User: A tyrosine on a loop of the biotin operon repressor from Desulfoprunum benzoelyticum lies beside a helical patch rich in leucine and methionine. How do substitutions affect a nanobody directed at this site?

Target sequence: MVEMLGEMLGEMLGETRYAILSRIQQNPEITTVKLAQELGLSTTAVEKQIGLLKEQGYLKRVGPAKGGHWQVVAG

Starting nanobody: QVQLVETGGGLVQAGGSLRLSCAASGSTSSIFLMGWFRQAPGKEREFVATINSRGDTTYYADSVKGRFTISRDNGKNMVYLQMHSLKPEDTAIYYCAAAAISGSRSRLFYYYWGQGTQVTVSS

Reply: Every structure and outcome here is a computed prediction, with no binding measurements behind it. Numbering is sequential along each chain. The tyrosine is target Tyr58, which the nanobody meets through CDR1 and CDR2, while CDR3 and framework residues cover the helices. Each mutant is built on, and compared with, the working design, meaning the best one so far.

User: What does p.Phe32Trp do in CDR1?

Reply: The mutant is expected to be a weaker binder, so Phe32 stays. Phenylalanine rests against target Leu9, Leu13, Leu21 and Tyr58. Tryptophan picks up target Met12 and Ala74 but loses Leu21, suggesting that the larger ring fits this hydrophobic hollow less well.

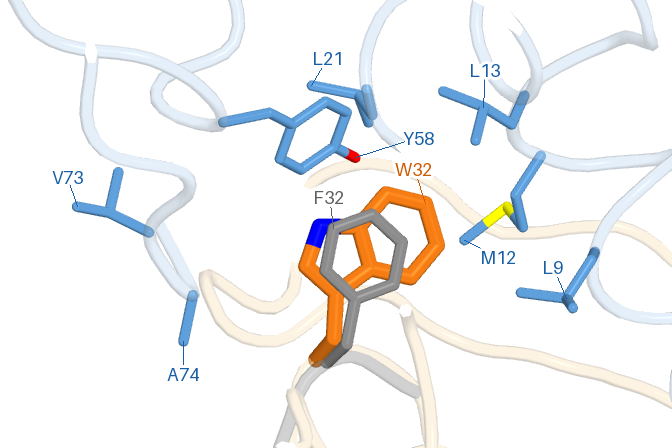
The p.Phe32Trp substitution near target Leu9, Leu21 and Tyr58, with the old side chain gray, the new one orange and target residues blue. Dashes in these pictures mark polar contacts in a single prediction; the text goes by what most predictions agree on, which may be fewer bonds.

User: What about p.Arg54Lys with p.Thr57Trp in CDR2?

Reply: Predicted binding is stronger, and both enter the working design. Lys54 keeps arginine's hydrogen bond to the target Gln56 backbone, but leans on target Gly75 instead of Gln56. Trp57 covers target Glu11 as well as the Met12 that threonine touches. The broad ring plausibly buries more of the helix, though neither substitution is isolated.

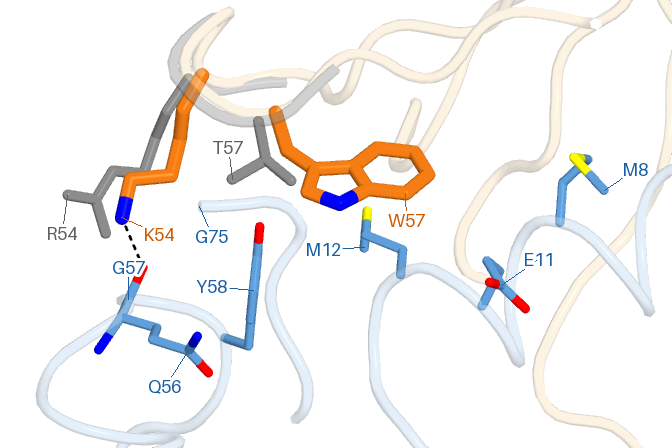
The p.Arg54Lys and p.Thr57Trp substitutions with target Glu11, Met12, Gln56 and Gly75.

User: And p.Leu108Thr in CDR3?

Reply: The modelled interface deteriorates sharply, so leucine is retained. Leu108 nestles among target Tyr18, Leu21, Ser22, Gln25 and Val72. Thr108 offers only a backbone hydrogen bond to Tyr18, and the nanobody shifts position. A shorter, more polar side chain probably cannot anchor the loop in this pocket.

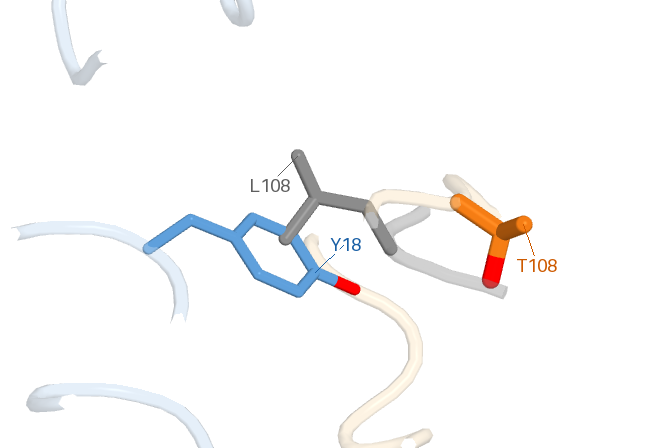
The p.Leu108Thr substitution beside target Tyr18, with the earlier binder overlaid on the mutant's pose.

User: How does p.Phe32Lys fare with p.Ile101Leu and p.Ser102Leu in CDR3?

Reply: The combination is expected to reduce affinity greatly and is dropped. Lys32 hydrogen-bonds to the target Gly57 backbone and still touches Tyr58, but leaves Leu9, Met12 and Leu13. Residue 101 moves from target Ala74 to Tyr58 and Val72, and Leu102 gains a backbone hydrogen bond to target Gln25. Nanobody Asn52 and Ser53 lose their hydrogen bonds to the target. Putting a charge in a hydrophobic hollow is a likely cost, but the other substitutions may contribute.

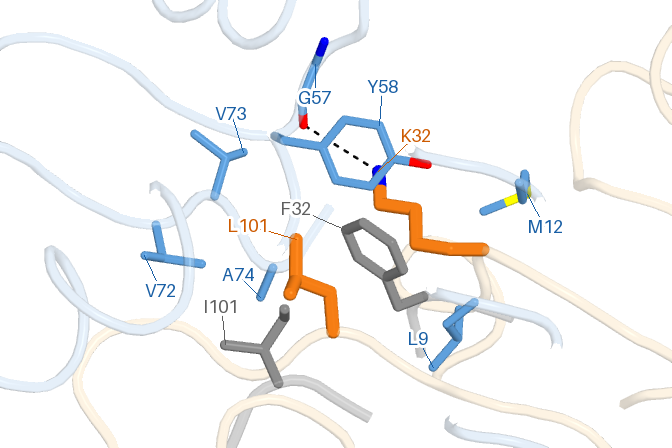
The p.Phe32Lys and p.Ile101Leu substitutions near target Gly57, Tyr58 and Val72.

User: What happens with p.Trp57Ile, p.Ser102Gln and p.Arg107Trp?

Reply: Predicted binding is much weaker, and none is kept. In the working design, Trp57 covers target Glu11 and Met12, while Ser102 and Arg107 in CDR3 only graze target Gln25. The mutant cannot be placed reliably on the target, so its contacts offer no explanation.

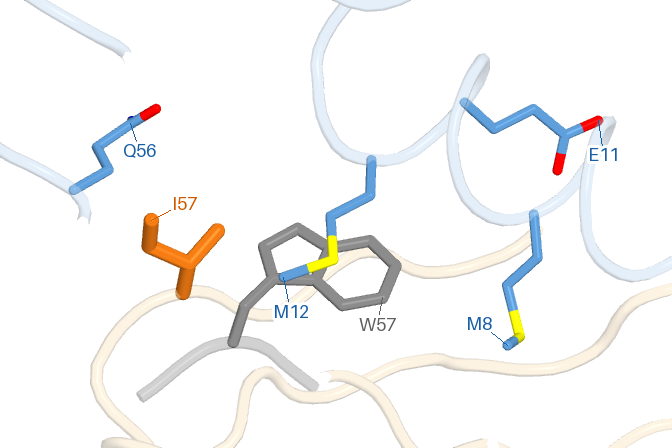
The p.Trp57Ile substitution with target Met8, Glu11 and Met12.

User: And p.Ser29Phe, p.Ser53Tyr and p.Phe109Tyr, one in each CDR?

Reply: This mutant is expected to be a far weaker binder and is set aside. Beforehand, Ser29 brushes target Ala74, Ser53 hydrogen-bonds to that residue's backbone, and Phe109 lies against target Leu9 and Tyr18. Rings replacing serines could crowd the interface, or the hydroxyl at 109 could be awkward to bury, but with no dependable binding pose these remain guesses.

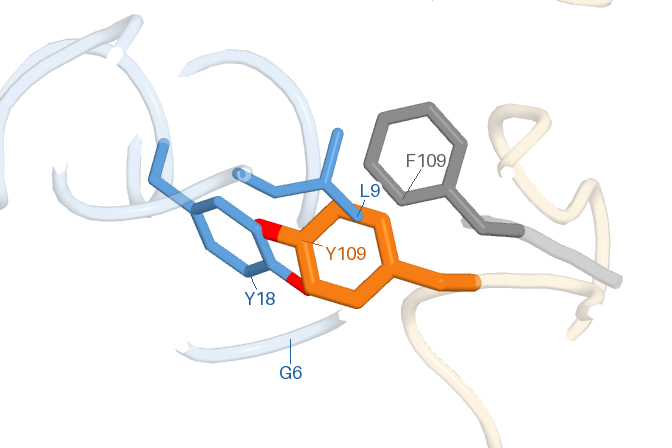
The p.Phe109Tyr substitution near target Gly6, Leu9 and Tyr18, with the mutant overlaid on the earlier pose.

User: What comes of p.Trp57Ala with p.Leu108Trp?

Reply: The pair is expected to reduce affinity severely, leaving the working design as it is. Alanine removes the ring over target Glu11 and Met12, while tryptophan may overfill the pocket by target Tyr18 and Leu21. The mutant's placement is too uncertain to tell which matters.

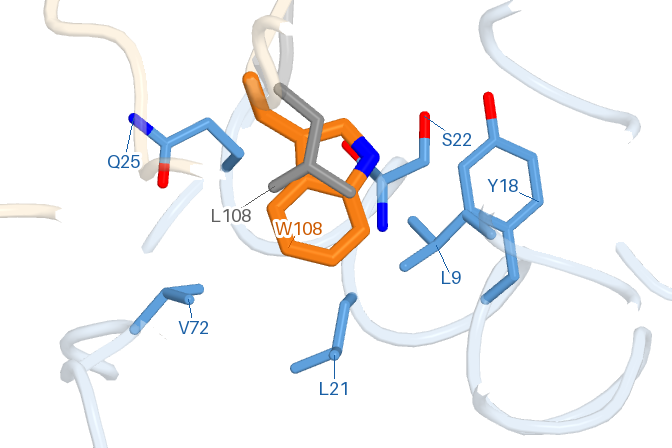
The p.Leu108Trp substitution among target Tyr18, Leu21, Gln25 and Val72.

User: How about p.Lys54Arg, p.Trp57Ile and p.Ile101Leu?

Reply: The modelled interface deteriorates, and these are not carried forward. Arg54 keeps the hydrogen bond to the target Gln56 backbone, leaning on that residue instead of Gly75. Ile57 holds target Met12 and reaches Gln56 but gives up Glu11. Leu101 extends from target Ala74 to Val72 and Val73. The result fits a benefit from the Lys54 and Trp57 pairing, without separating their roles from that of residue 101.

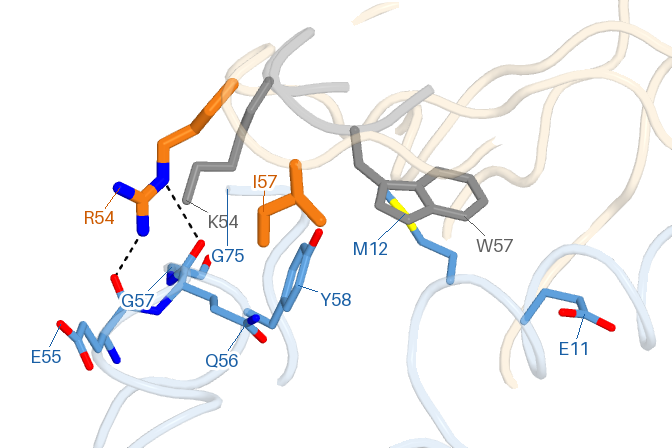
The p.Lys54Arg and p.Trp57Ile substitutions near target Glu11, Met12 and Gln56.

User: What does p.Phe32Met do?

Reply: It is expected to enhance affinity and joins the working design. Methionine keeps phenylalanine's current contacts with target Leu9, Met12, Tyr58 and Ala74 but loses Leu13, while nanobody Tyr111 gains target Gly6. The contacts alone do not explain the gain. A flexible hydrophobic chain may settle into the hollow more easily than a rigid ring.

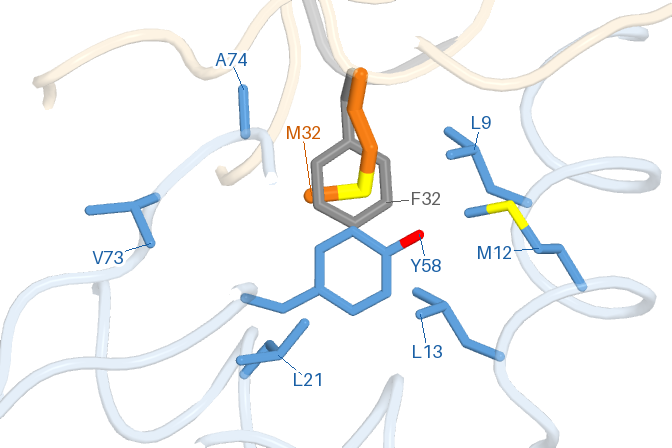
The p.Phe32Met substitution among target Leu9, Met12, Leu13 and Tyr58.

User: And p.Ser53Asp in CDR2?

Reply: Predicted binding is essentially unchanged, so serine stays. Ser53 now only skims target Ala74, whereas aspartate rests on target Tyr58 and hydrogen-bonds to it and to the Gly75 backbone. However, nanobody Lys54 loses its bond to target Gln56. That loss, or the cost of stripping water from a carboxylate, may cancel the benefit.

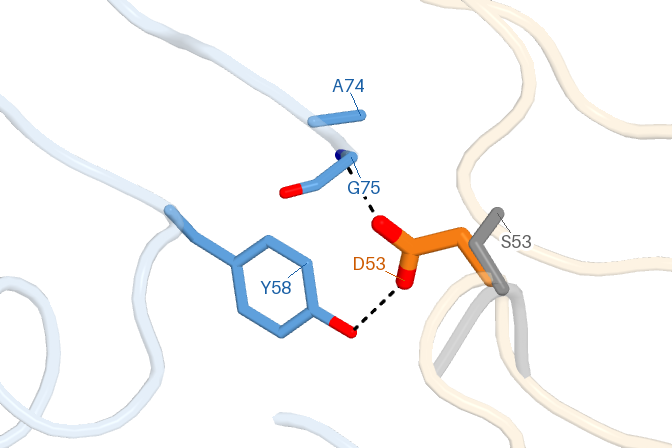
The p.Ser53Asp substitution beside target Tyr58, Ala74 and Gly75.

User: What if p.Ser53Asp comes with p.Gly103Ser and p.Tyr110Asp in CDR3?

Reply: The mutant is expected to be a stronger binder and becomes the working design. Asp53 again bonds to target Tyr58 and the Gly75 backbone, but this time Lys54 keeps its bond to target Gln56. Nanobody Ser102 also gains a backbone hydrogen bond to target Gln25. Gly103 only grazes Gln25, and neither Ser103 nor either residue at 110 touches the target consistently. Since Asp53 alone makes little difference, the CDR3 substitutions may help indirectly, perhaps through loop shape.

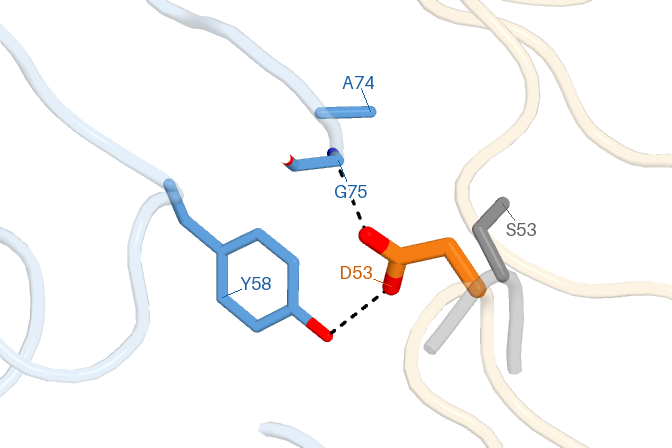
The p.Ser53Asp substitution with target Tyr58 and Gly75.

User: How do p.Ile31Tyr in CDR1 and p.Arg107Leu and p.Tyr111Trp in CDR3 fare together?

Reply: The modelled interface deteriorates greatly, and all are discarded. Residue 31 stays at the fringe near target Ala74, and Leu107 gains a backbone hydrogen bond to target Gln25. Trp111 adds target Val2 to tyrosine's contacts with Leu5, Gly6 and Leu9. Meanwhile, nanobody Ala99 loses target Leu9, and Lys54 loses its Gln56 bond. Added bulk may disturb the fit, though these modest shifts hardly explain so large a drop.

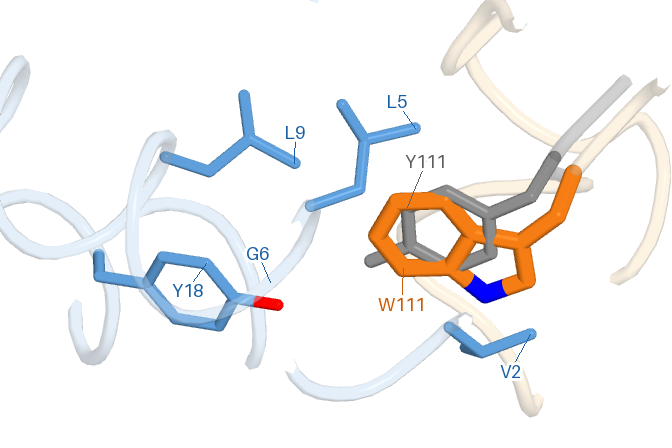
The p.Tyr111Trp substitution near target Val2, Leu5, Gly6 and Leu9.

User: What about p.Met32Ile with p.Trp57Thr?

Reply: Predicted binding is weaker, so Met32 and Trp57 remain. The shorter, branched Ile32 keeps target Met12 and Tyr58 but no longer reaches Leu9 or Leu13. Thr57 makes no lasting contact where tryptophan covers target Glu11 and Met12. Either loss of packing could be responsible.

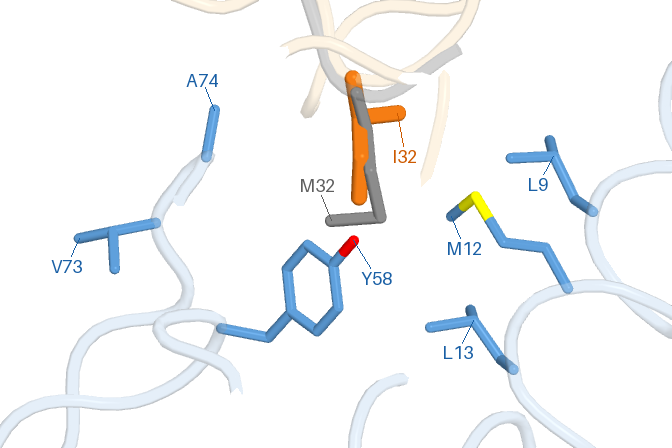
The p.Met32Ile substitution with target Leu9, Met12, Leu13 and Tyr58.

User: And p.Ala99Ile in CDR3?

Reply: It is expected to reduce affinity substantially, so alanine is kept. Both side chains touch target Leu5 and Leu9. With isoleucine, however, nanobody Met32 loses target Met12 and Leu13, and Asn52 loses its hydrogen bond to target Tyr58. Alanine seems to fill the available space, so extra bulk probably wedges the surfaces apart.

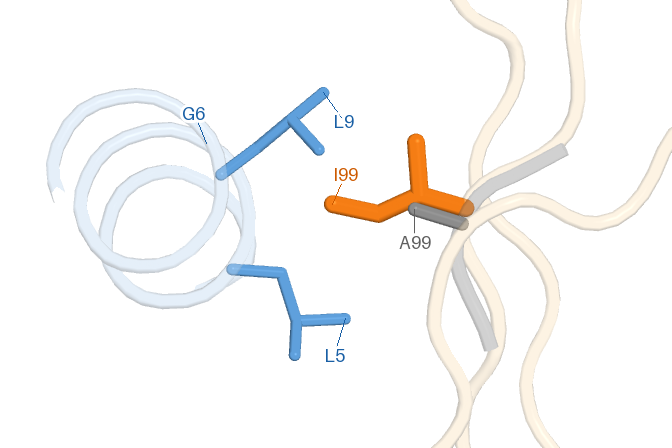
The p.Ala99Ile substitution beside target Leu5, Gly6 and Leu9.

User: What is the effect of p.Asp53Arg with p.Ile101Leu?

Reply: The mutant is expected to be a weaker binder and is not adopted. Arg53 rests on target Ala74 without aspartate's hydrogen bonds to Tyr58 and Gly75. Leu101 matches isoleucine's current contacts with target Val72, Val73 and Ala74, while nanobody Met32 slips off target Leu9 and Leu13. The long, positive arginine may suit this spot poorly, but leucine could share the blame.

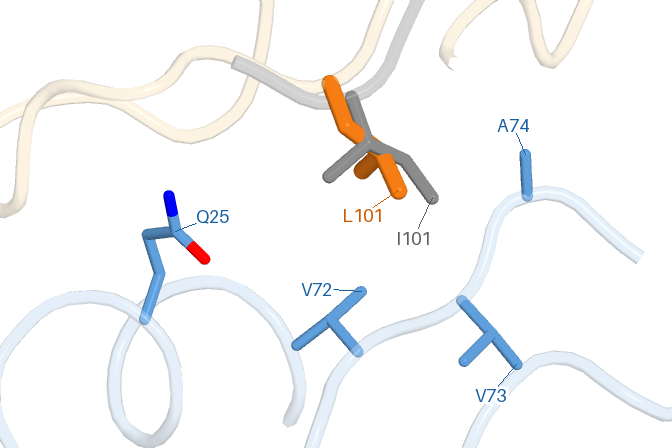
The p.Ile101Leu substitution near target Val72, Val73 and Ala74.

User: And p.Tyr59Phe in CDR2 with p.Arg105Trp in CDR3?

Reply: The modelled interface holds about level, and the working design stands. Phe59 touches target Met8 as tyrosine does, suggesting that the hydroxyl matters little. Residue 105 trades target Pro28 for Gln26, and nanobody Lys54 loses its bond to target Gln56. Both positions appear tolerant, although opposing effects could cancel.

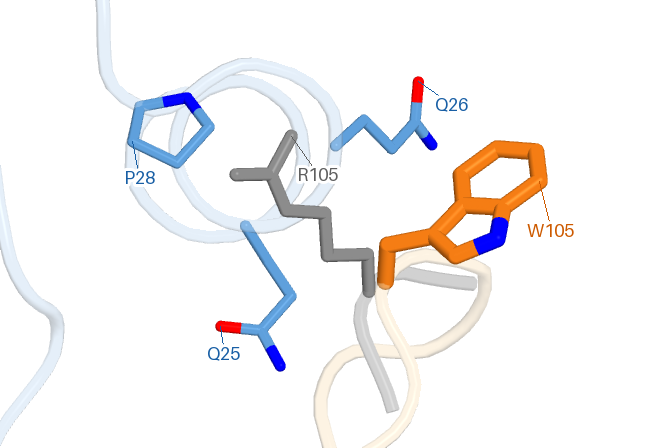
The p.Arg105Trp substitution near target Gln25, Gln26 and Pro28.

User: Which design comes out best, and what does this target want?

Reply: The best carries p.Phe32Met, p.Ser53Asp, p.Arg54Lys, p.Thr57Trp, p.Gly103Ser and p.Tyr110Asp. It is expected to be a far stronger binder than the starting nanobody, and its interface is predicted with confidence.

Final nanobody: QVQLVETGGGLVQAGGSLRLSCAASGSTSSIMLMGWFRQAPGKEREFVATINDKGDWTYYADSVKGRFTISRDNGKNMVYLQMHSLKPEDTAIYYCAAAAISSSRSRLFDYYWGQGTQVTVSS

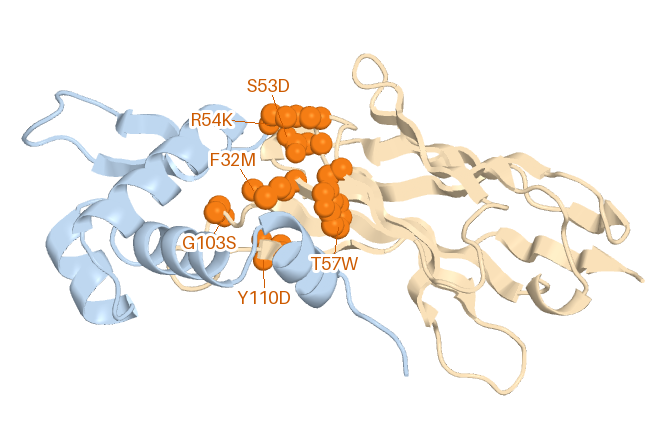
The final complex, with the target pale blue, the nanobody pale orange and side chains that differ from the start as orange spheres.

The predictions favor closely fitted hydrophobic side chains on the target's helices. In the nanobody, that means flexible methionine at 32 between target Leu9 and Tyr58, small alanine at 99 against target Leu5 and Leu9, and leucine at 108 in the pocket by target Tyr18 and Leu21. The nanobody's Phe109, Tyr111, Phe37 and Phe47 extend this cover, and Ile101 lies along target Val72 to Ala74.

At the edge, the predictions favor nanobody Trp57 over target Glu11 and Met12, Asn52 and Asp53 bonding to target Tyr58, and Lys54 reaching the target Gln56 backbone. The support for Trp57, Lys54, Asp53, Ser103 and Asp110 comes only from combinations.

The clearest things to avoid are a bulkier ring at 32, a large branched side chain at 99 and a small polar one at 108. Combinations that put a positive charge at 32 or 53, or remove Trp57, also fare poorly. New hydrogen bonds do not appear to make up for disturbed hydrophobic packing.